Designing a nanobody against a DUF488 family protein

The starting design is a 126-residue nanobody that sits against the helices and strands of a DUF488 family protein from Maribellus, mainly through its CDR3 loop. Every structure and binding effect described here is computed rather than measured.

Target sequence: MIAIRRAYEQKSPDEVFSVFFDRLWPRGLKKQEAQWDLWMKEVAPSVELRKWFNHEIPRWEEFKLLYTRELKQKPQTLQELKKLELQHNQLTLVYAAKDRNHNHALVIKALLDCL

Starting nanobody: QVQLQESGGGLVQAGGSLRLSCAASERLSDNYSMGWFRQGPGKEREFAAAISLNDGSTYYADSVKGRFTISRDNDKNTVYLQMNSLKPDDTAVYYCAAVFSLLLNKAPKEKVWTYWGQGTQVTVSS

In silico complex, binder last:
Amino acid sequence: MIAIRRAYEQKSPDEVFSVFFDRLWPRGLKKQEAQWDLWMKEVAPSVELRKWFNHEIPRWEEFKLLYTRELKQKPQTLQELKKLELQHNQLTLVYAAKDRNHNHALVIKALLDCL
Amino acid sequence: QVQLQESGGGLVQAGGSLRLSCAASERLSDNYSMGWFRQGPGKEREFAAAISLNDGSTYYADSVKGRFTISRDNDKNTVYLQMNSLKPDDTAVYYCAAVFSLLLNKAPKEKVWTYWGQGTQVTVSS
């Protein structure tokens, strides 16, 4: 089972294992305050793709395609995330962006659900 | 699949030293971390030391800090645990572990590690 939440939200009592996967540490949080188990920067969209997307909703459909292409060029990344989900029977993907409907965690979840 | 093999365990007198090695079956990228756990008789397995292959950052359990040193070779295929000033309480099976992730600035919990070796026995006599 794969869940998604923002880095700034309280973790659910049902959360078993969680991975933060933005390239940069969330502003305003100390590492001691982190409510996740691992930080996997390698999963994050490239700097170039993130700057191009720039949270612009009209670019969302193309962002999904481009980020999916980036992730498929790193099959080890998806395989390691899948192993963690299987190991714990649960995985929470943690992200920093404000927009809950147009963020990179949704793309990762869709790919992992197909594995 | 990553496979880990420990070596270097054995019997040593209190105050002595041992060096453990953990060889990975393949070269691990900089996105991995490696570490050592240990399980004493009748105890739960506990964290001892870890190293991030990205930048060489190290983390130690308080019980071994100052006595144990984790290091890696330049090819990042092998990590070592140098254990000095050994005590009978250090008697345990020592396990090598690896994960495809950067470590947080804390002693990592057992649950974060994906790959485990079979363990090597270290016995410290009084």

Numbering runs sequentially along each chain, without an antibody scheme. The binder's Ser101 and Leu102 lie along the target strand from Leu38 to Met40, while its Lys111 and Val112 meet target Phe17. Binder Tyr32, Phe100 and Tyr115 gather around Glu80 on a target helix. Each step changes the baseline, the best design so far, and its changes carry forward only if predicted binding improves.

1. How does leucine 102 to aspartate look for binding? Unremarkable, with predicted binding about the same, so leucine stays. It rests against target Lys41 and shares a backbone hydrogen bond with target Trp39, whereas aspartate only grazes both. An acid could pair with that lysine, but this one may be too short.

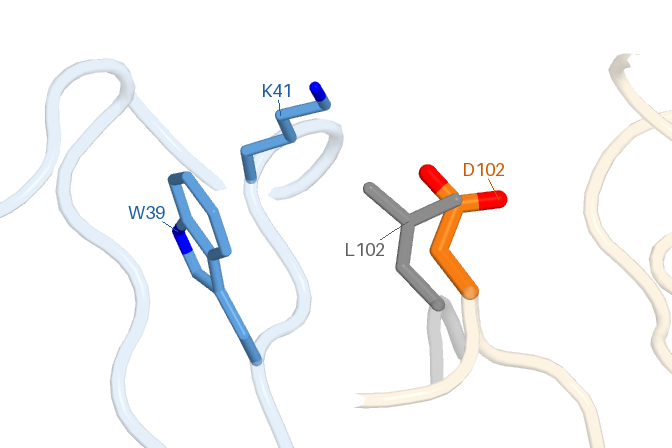
Leucine 102 to aspartate beside Trp39 and Lys41, with the old side chain gray, the new one orange and target residues blue. Only one of the repeated predictions is pictured each time, with dashes for its possible hydrogen bonds; the description keeps to bonds found in a majority of the models.

2. If you try serine 101 to leucine with valine 112 to methionine, what would you anticipate? A steep predicted decline, with no reliable placement on the target. In the baseline, Ser101 fits against target Leu38 and Met40 and hydrogen-bonds to the Trp39 backbone, while Val112 touches target Phe17 and Leu38. Either larger replacement might crowd the strand.

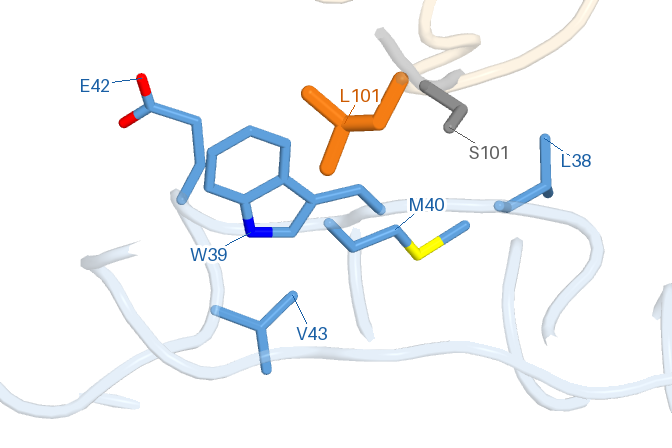
Serine 101 to leucine near target Leu38, Trp39 and Met40.

3. Take tyrosine 32 to tryptophan, phenylalanine 100 to tyrosine, leucine 102 to glutamine and valine 112 to threonine: gain, loss or wash? A large predicted loss. The changes disturb both the aromatic contacts with target Gln76 and Glu80 and the greasy contacts with target Lys41, Phe17 and Leu38. The new complex is too uncertain to show which matters.

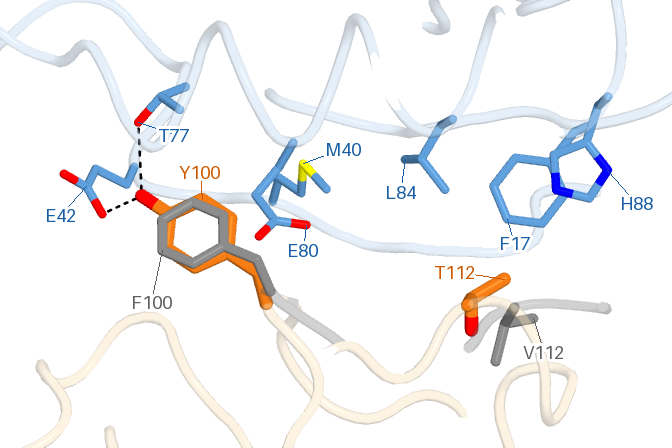
Phenylalanine 100 to tyrosine and valine 112 to threonine, with target Phe17, Thr77 and Glu80.

4. Rank phenylalanine 100 to threonine, serine 101 to valine, leucine 102 to methionine and lysine 111 to methionine against the baseline: which binds more strongly? The baseline, by a wide predicted margin, and the variant finds no convincing fit. Methionine cannot reproduce Lys111's salt bridge to target Asp37, and threonine lacks the ring that lies against the target helix. Both may contribute.

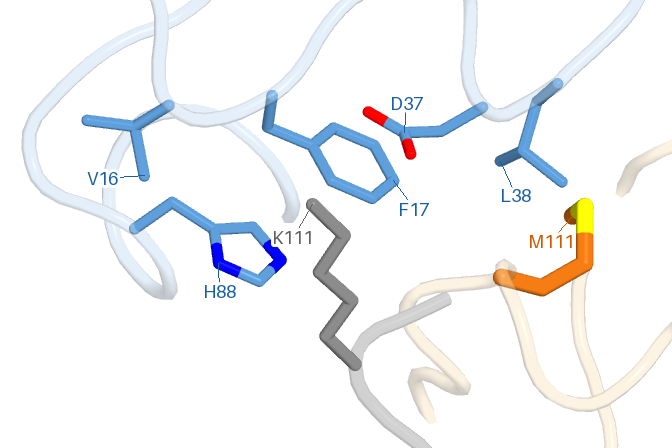
Lysine 111 to methionine, overlaid on the earlier design's pose, near target Val16, Phe17, Asp37 and His88.

5. How does tryptophan 113 to phenylalanine look? Promising: predicted binding improves, and Phe113 joins the baseline. Both residues hydrogen-bond to target Gln87 through their backbone, so the contacts do not explain the gain.

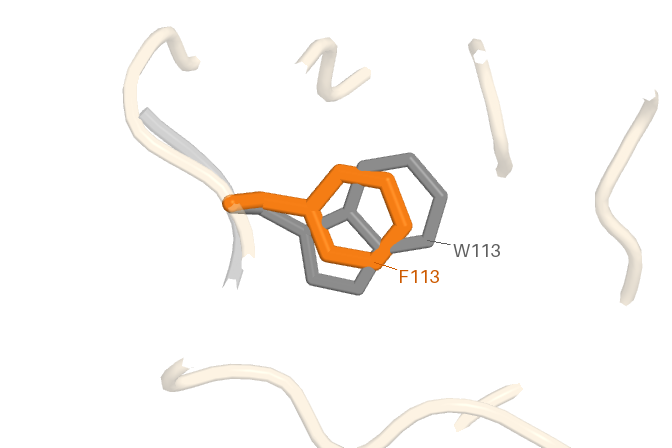
Tryptophan 113 to phenylalanine, with no target residue close enough to draw.

6. What would you expect from phenylalanine 100 to methionine with serine 101 to tyrosine? A sharp decline in computed binding, leaving the binder's position unresolved. A flexible chain replaces the ring against target Gln76, Thr77 and Glu80, and a bulky ring replaces the serine beside target Leu38 and Met40, where room is probably scarce.

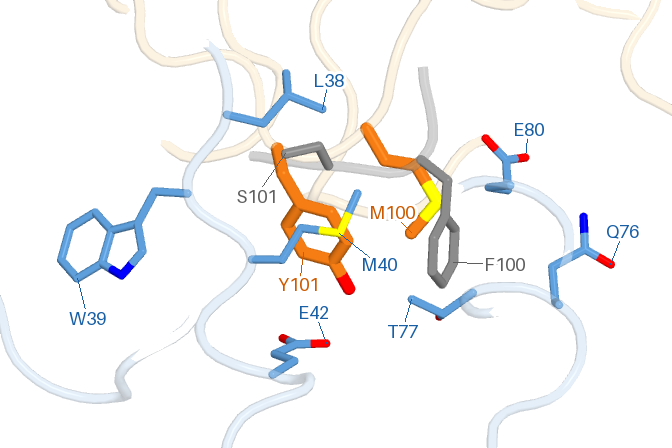
Serine 101 to tyrosine and phenylalanine 100 to methionine, with target Leu38, Met40, Thr77 and Glu80.

7. Consider tyrosine 32 to asparagine, phenylalanine 100 to leucine, serine 101 to methionine and lysine 111 to valine: gain, loss or wash? A heavy predicted loss, with no trustworthy arrangement to inspect. Position 101 grows again, the charge facing target Asp37 disappears, and Tyr32's hydrogen bonds to target Gln76 and Glu80 are put at risk.

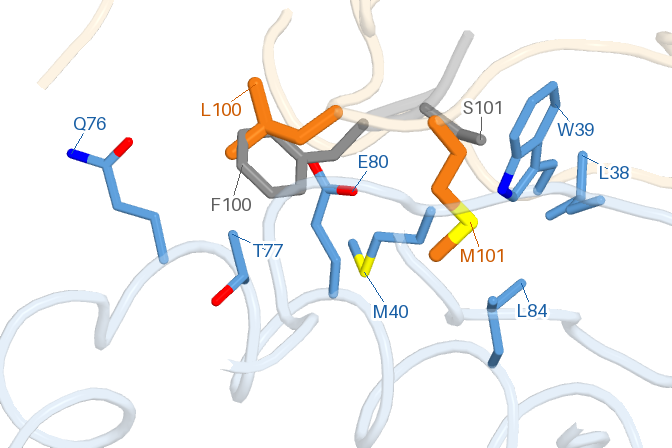
Serine 101 to methionine and phenylalanine 100 to leucine, with target Trp39, Met40, Thr77 and Glu80.

8. Set asparagine 31 to glycine against the baseline: which binds more strongly? The baseline, the prediction says. Asn31 leans on target Glu42, which glycine scarcely reaches. Elsewhere, binder Lys111 loses its hydrogen bond to the backbone of target Val16, suggesting that the effect spreads beyond CDR1.

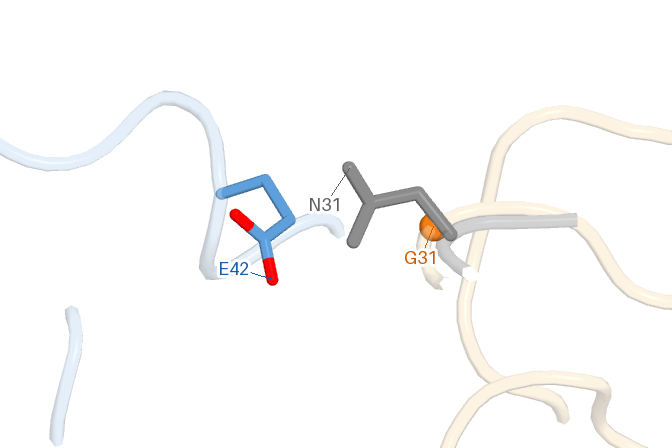
Asparagine 31 to glycine beside target Glu42.

9. How do asparagine 31 to aspartate, phenylalanine 100 to tyrosine, serine 101 to isoleucine and leucine 102 to threonine look together? Poor; predicted binding deteriorates greatly, and no dependable complex emerges. Aspartate may repel target Glu42, while branched isoleucine may not fit where serine meets the target's Trp39 backbone.

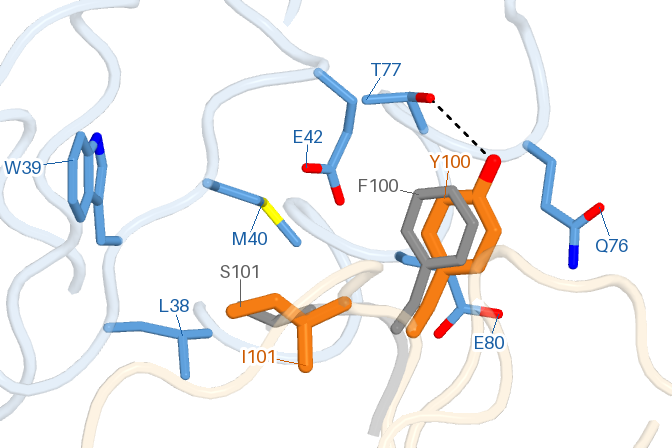
Phenylalanine 100 to tyrosine and serine 101 to isoleucine, with target Trp39, Met40, Thr77 and Glu80.

10. If you try tyrosine 32 to leucine, leucine 104 to tryptophan, threonine 114 to tyrosine and tyrosine 115 to histidine, what follows? A large predicted decline, without a credible binding geometry. Both tyrosines that hydrogen-bond to target Glu80 are gone. Large rings may also crowd the sites where Leu104 meets target Trp25 and Asp37 and where Thr114 meets target Lys83.

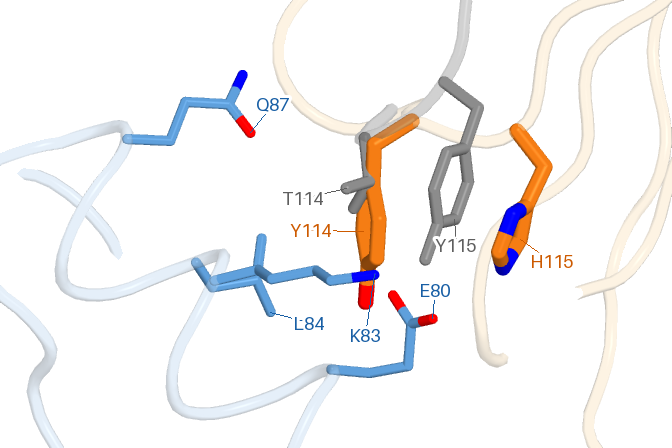
Threonine 114 to tyrosine and tyrosine 115 to histidine, with target Glu80, Lys83, Leu84 and Gln87.

11. A quick check on serine 101 to glycine with leucine 102 to glutamate: gain, loss or wash? A large predicted gain, and both enter the baseline. Where leucine simply rests on target Lys41, glutamate forms a salt bridge, and it also lies against target Trp39 with a backbone-to-backbone hydrogen bond. Its extra length may supply the reach that aspartate lacks in step 1. Glycine gives up most of serine's contacts, but binder Val99 now meets target Leu38, Tyr32 presses on target Glu80, and Phe100 trades target Gln76 for Met40. Removing a side chain plausibly lets the loop settle closer, though neither change can claim the gain alone.

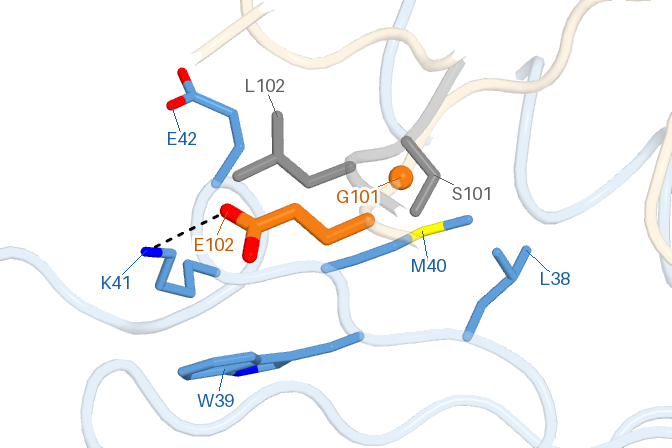
Leucine 102 to glutamate and serine 101 to glycine, with target Leu38, Trp39, Met40 and Lys41.

12. Rank asparagine 31 to isoleucine, phenylalanine 100 to leucine, valine 112 to threonine and threonine 114 to histidine against the baseline: which is stronger? The baseline is predicted to bind far more strongly. Ile31 loses the hydrogen bond to target Glu42, and the more polar Thr112 loses target Phe17. Leu100 keeps the same partners, while His114 exchanges target Lys83 for Leu84 and a hydrogen bond to Glu80, apparently without making up the difference.

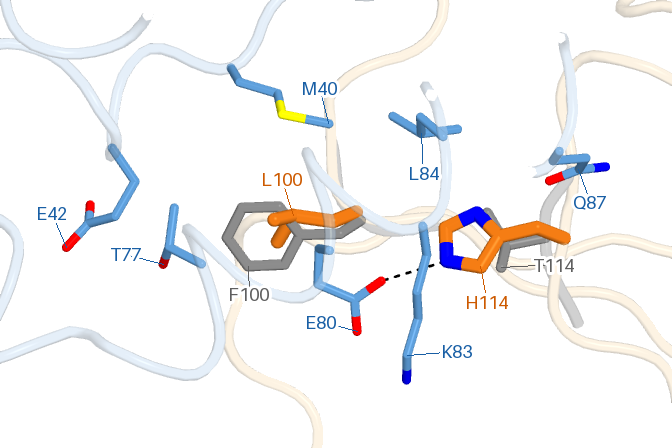
Phenylalanine 100 to leucine and threonine 114 to histidine, with target Met40, Glu80, Lys83 and Leu84.

13. How does phenylalanine 113 to tyrosine look? Unremarkable, with computed binding essentially unchanged, so Phe113 stays. The backbone hydrogen bond to target Gln87 persists. Binder Thr114 gains its own bond to that glutamine while Leu104 slips away from target Trp36 and Asp37, shifts that may cancel.

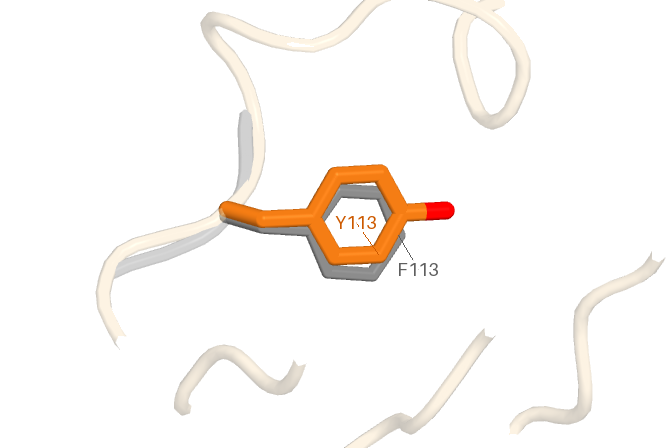
Phenylalanine 113 to tyrosine, with no target residue near enough to show.

14. What would you anticipate from valine 99 to phenylalanine, phenylalanine 100 to glycine, glutamate 102 to phenylalanine and tyrosine 115 to glutamine? A severe predicted decline. Phe99 still touches target Leu38, but Gly100 replaces the ring's packing with just a backbone hydrogen bond to target Glu80. Phe102 forfeits the bonds to target Trp39 and Lys41, and Gln115 those to target Glu80 and Lys83. Binder Leu104 also loses packing, and new contacts along the target helix seem unable to compensate.

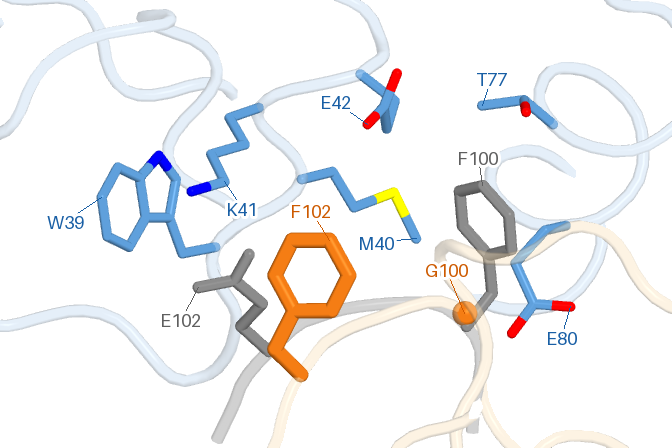
Phenylalanine 100 to glycine and glutamate 102 to phenylalanine, with target Trp39, Met40, Lys41 and Glu80.

15. Take tyrosine 32 to tryptophan, phenylalanine 100 to tyrosine, leucine 104 to valine and asparagine 105 to lysine: gain, loss or wash? A predicted gain, and all four carry forward. Tyr100 preserves the ring's packing and adds a hydrogen bond to target Thr77. Trp32 stays against target Glu80 without tyrosine's hydrogen bond. Val104 releases target Trp25 but holds Trp36, Asp37 and Leu38, and Lys105 brushes target Ala34 and Trp36, where asparagine has no lasting contact. No single change is isolated. Trp32 and Tyr100 also appear in step 3, so that loss probably reflects their companions or the earlier baseline.

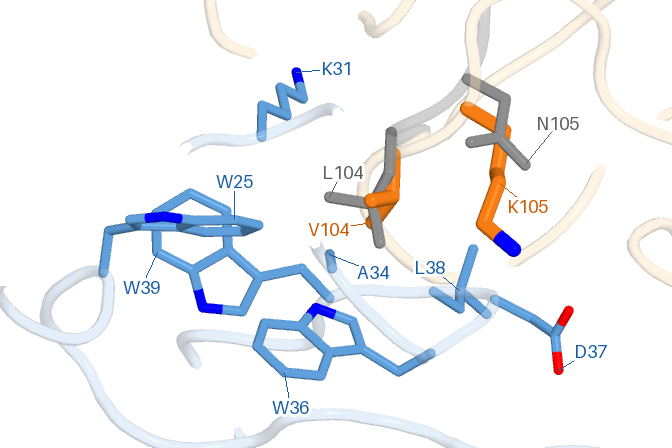
Leucine 104 to valine and asparagine 105 to lysine, with target Trp25, Ala34, Trp36 and Asp37.

16. Set tyrosine 59 to glycine with phenylalanine 113 to leucine against the baseline: which binds more strongly? The baseline, by a large computed margin. Gly59 drops a faint contact with target Lys31, and Leu113 loses the backbone bond to target Gln87. Binder Lys111 also loses its salt bridge to target Asp37, and Thr114 leaves target Lys83. One or both rings may help hold CDR3 in shape.

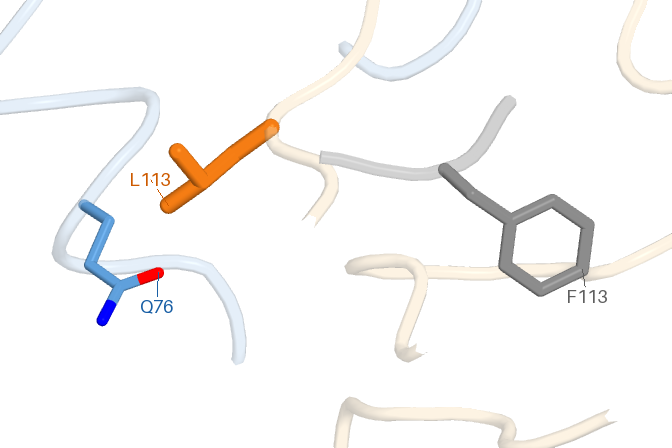
Phenylalanine 113 to leucine, with the old binder laid onto the new pose and target Gln76 drawn.

17. How do tyrosine 100 to lysine, valine 104 to leucine, lysine 111 to methionine and tyrosine 115 to phenylalanine look? Poor; modelled binding deteriorates sharply. Lys100 gains a salt bridge to target Glu42 but leaves Met40 and Glu80, and Leu104 touches more of the target. Met111 loses the polar links to target Val16 and Asp37, and Phe115 those to target Glu80 and Lys83. The added contacts appear to be worth less than the ones surrendered.

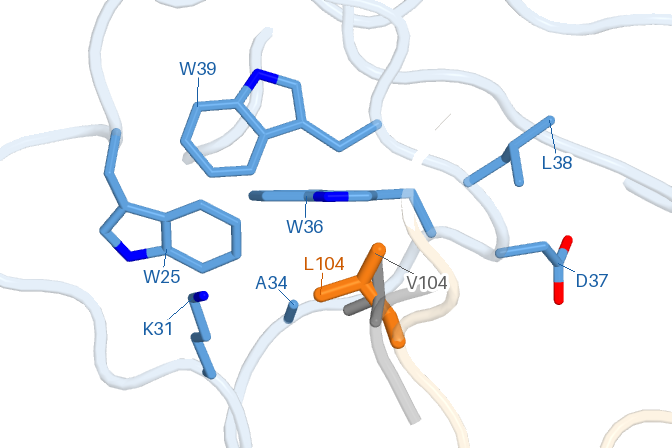
Valine 104 to leucine among target Trp25, Lys31, Trp36, Asp37 and Trp39.

18. If you try glycine 101 to serine with valine 104 to leucine, what would you expect? A large predicted decline, with the binder's placement uncertain. Both changes add bulk near target Leu38, where glycine and valine may now allow a close fit. Both residues are tolerated in the starting design, so their cost seems to depend on the surrounding sequence.

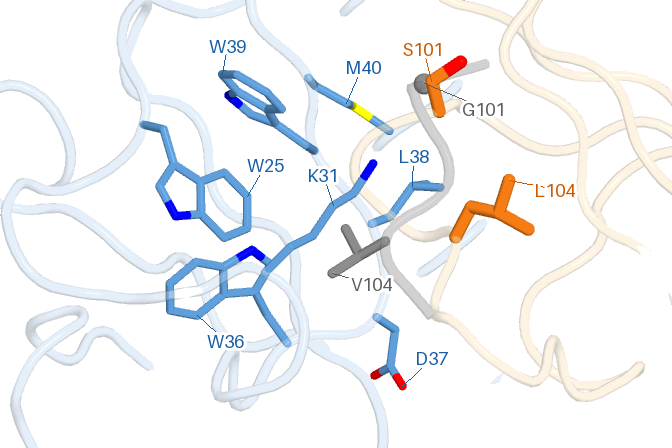
Valine 104 to leucine and glycine 101 to serine, overlaid on the earlier design's pose, with target Trp36, Leu38, Trp39 and Met40.

The best design is the one from step 15. It differs from the start by Trp32, Tyr100, Gly101, Glu102, Val104, Lys105 and Phe113, and it is predicted to bind far better, with a confidently modelled interface.

Final nanobody: QVQLQESGGGLVQAGGSLRLSCAASERLSDNWSMGWFRQGPGKEREFAAAISLNDGSTYYADSVKGRFTISRDNDKNTVYLQMNSLKPDDTAVYYCAAVYGELVKKAPKEKVFTYWGQGTQVTVSS

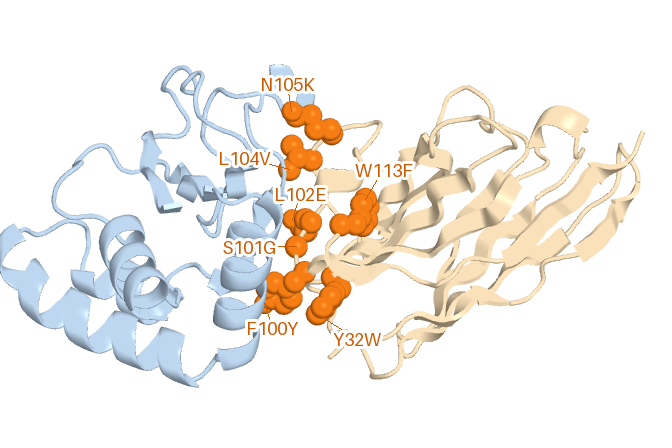
The whole final complex, with the target pale blue, the binder pale orange and side chains that differ from the start as orange spheres.

Along the target's Leu38 to Met40 strand, the predictions favor a compact binder loop: glycine at 101 together with glutamate at 102 to reach target Lys41, and a modest hydrophobic residue such as valine at 104. Around target Thr77, Glu80 and Lys83, they favor aromatic rings at binder positions 32, 100 and 115, with tyrosines supplying hydrogen bonds at the latter two. They also favor keeping Lys111 opposite target Asp37, Val112 against target Phe17 and Leu38, Asn31 beside target Glu42, and phenylalanine or tyrosine at 113.

The predictions argue against bulk at binder position 101, glycine at 31, and removing the charge at 111 or the ring at 100. Most of these preferences come from changes made in groups, so they are best read as guidance on combinations.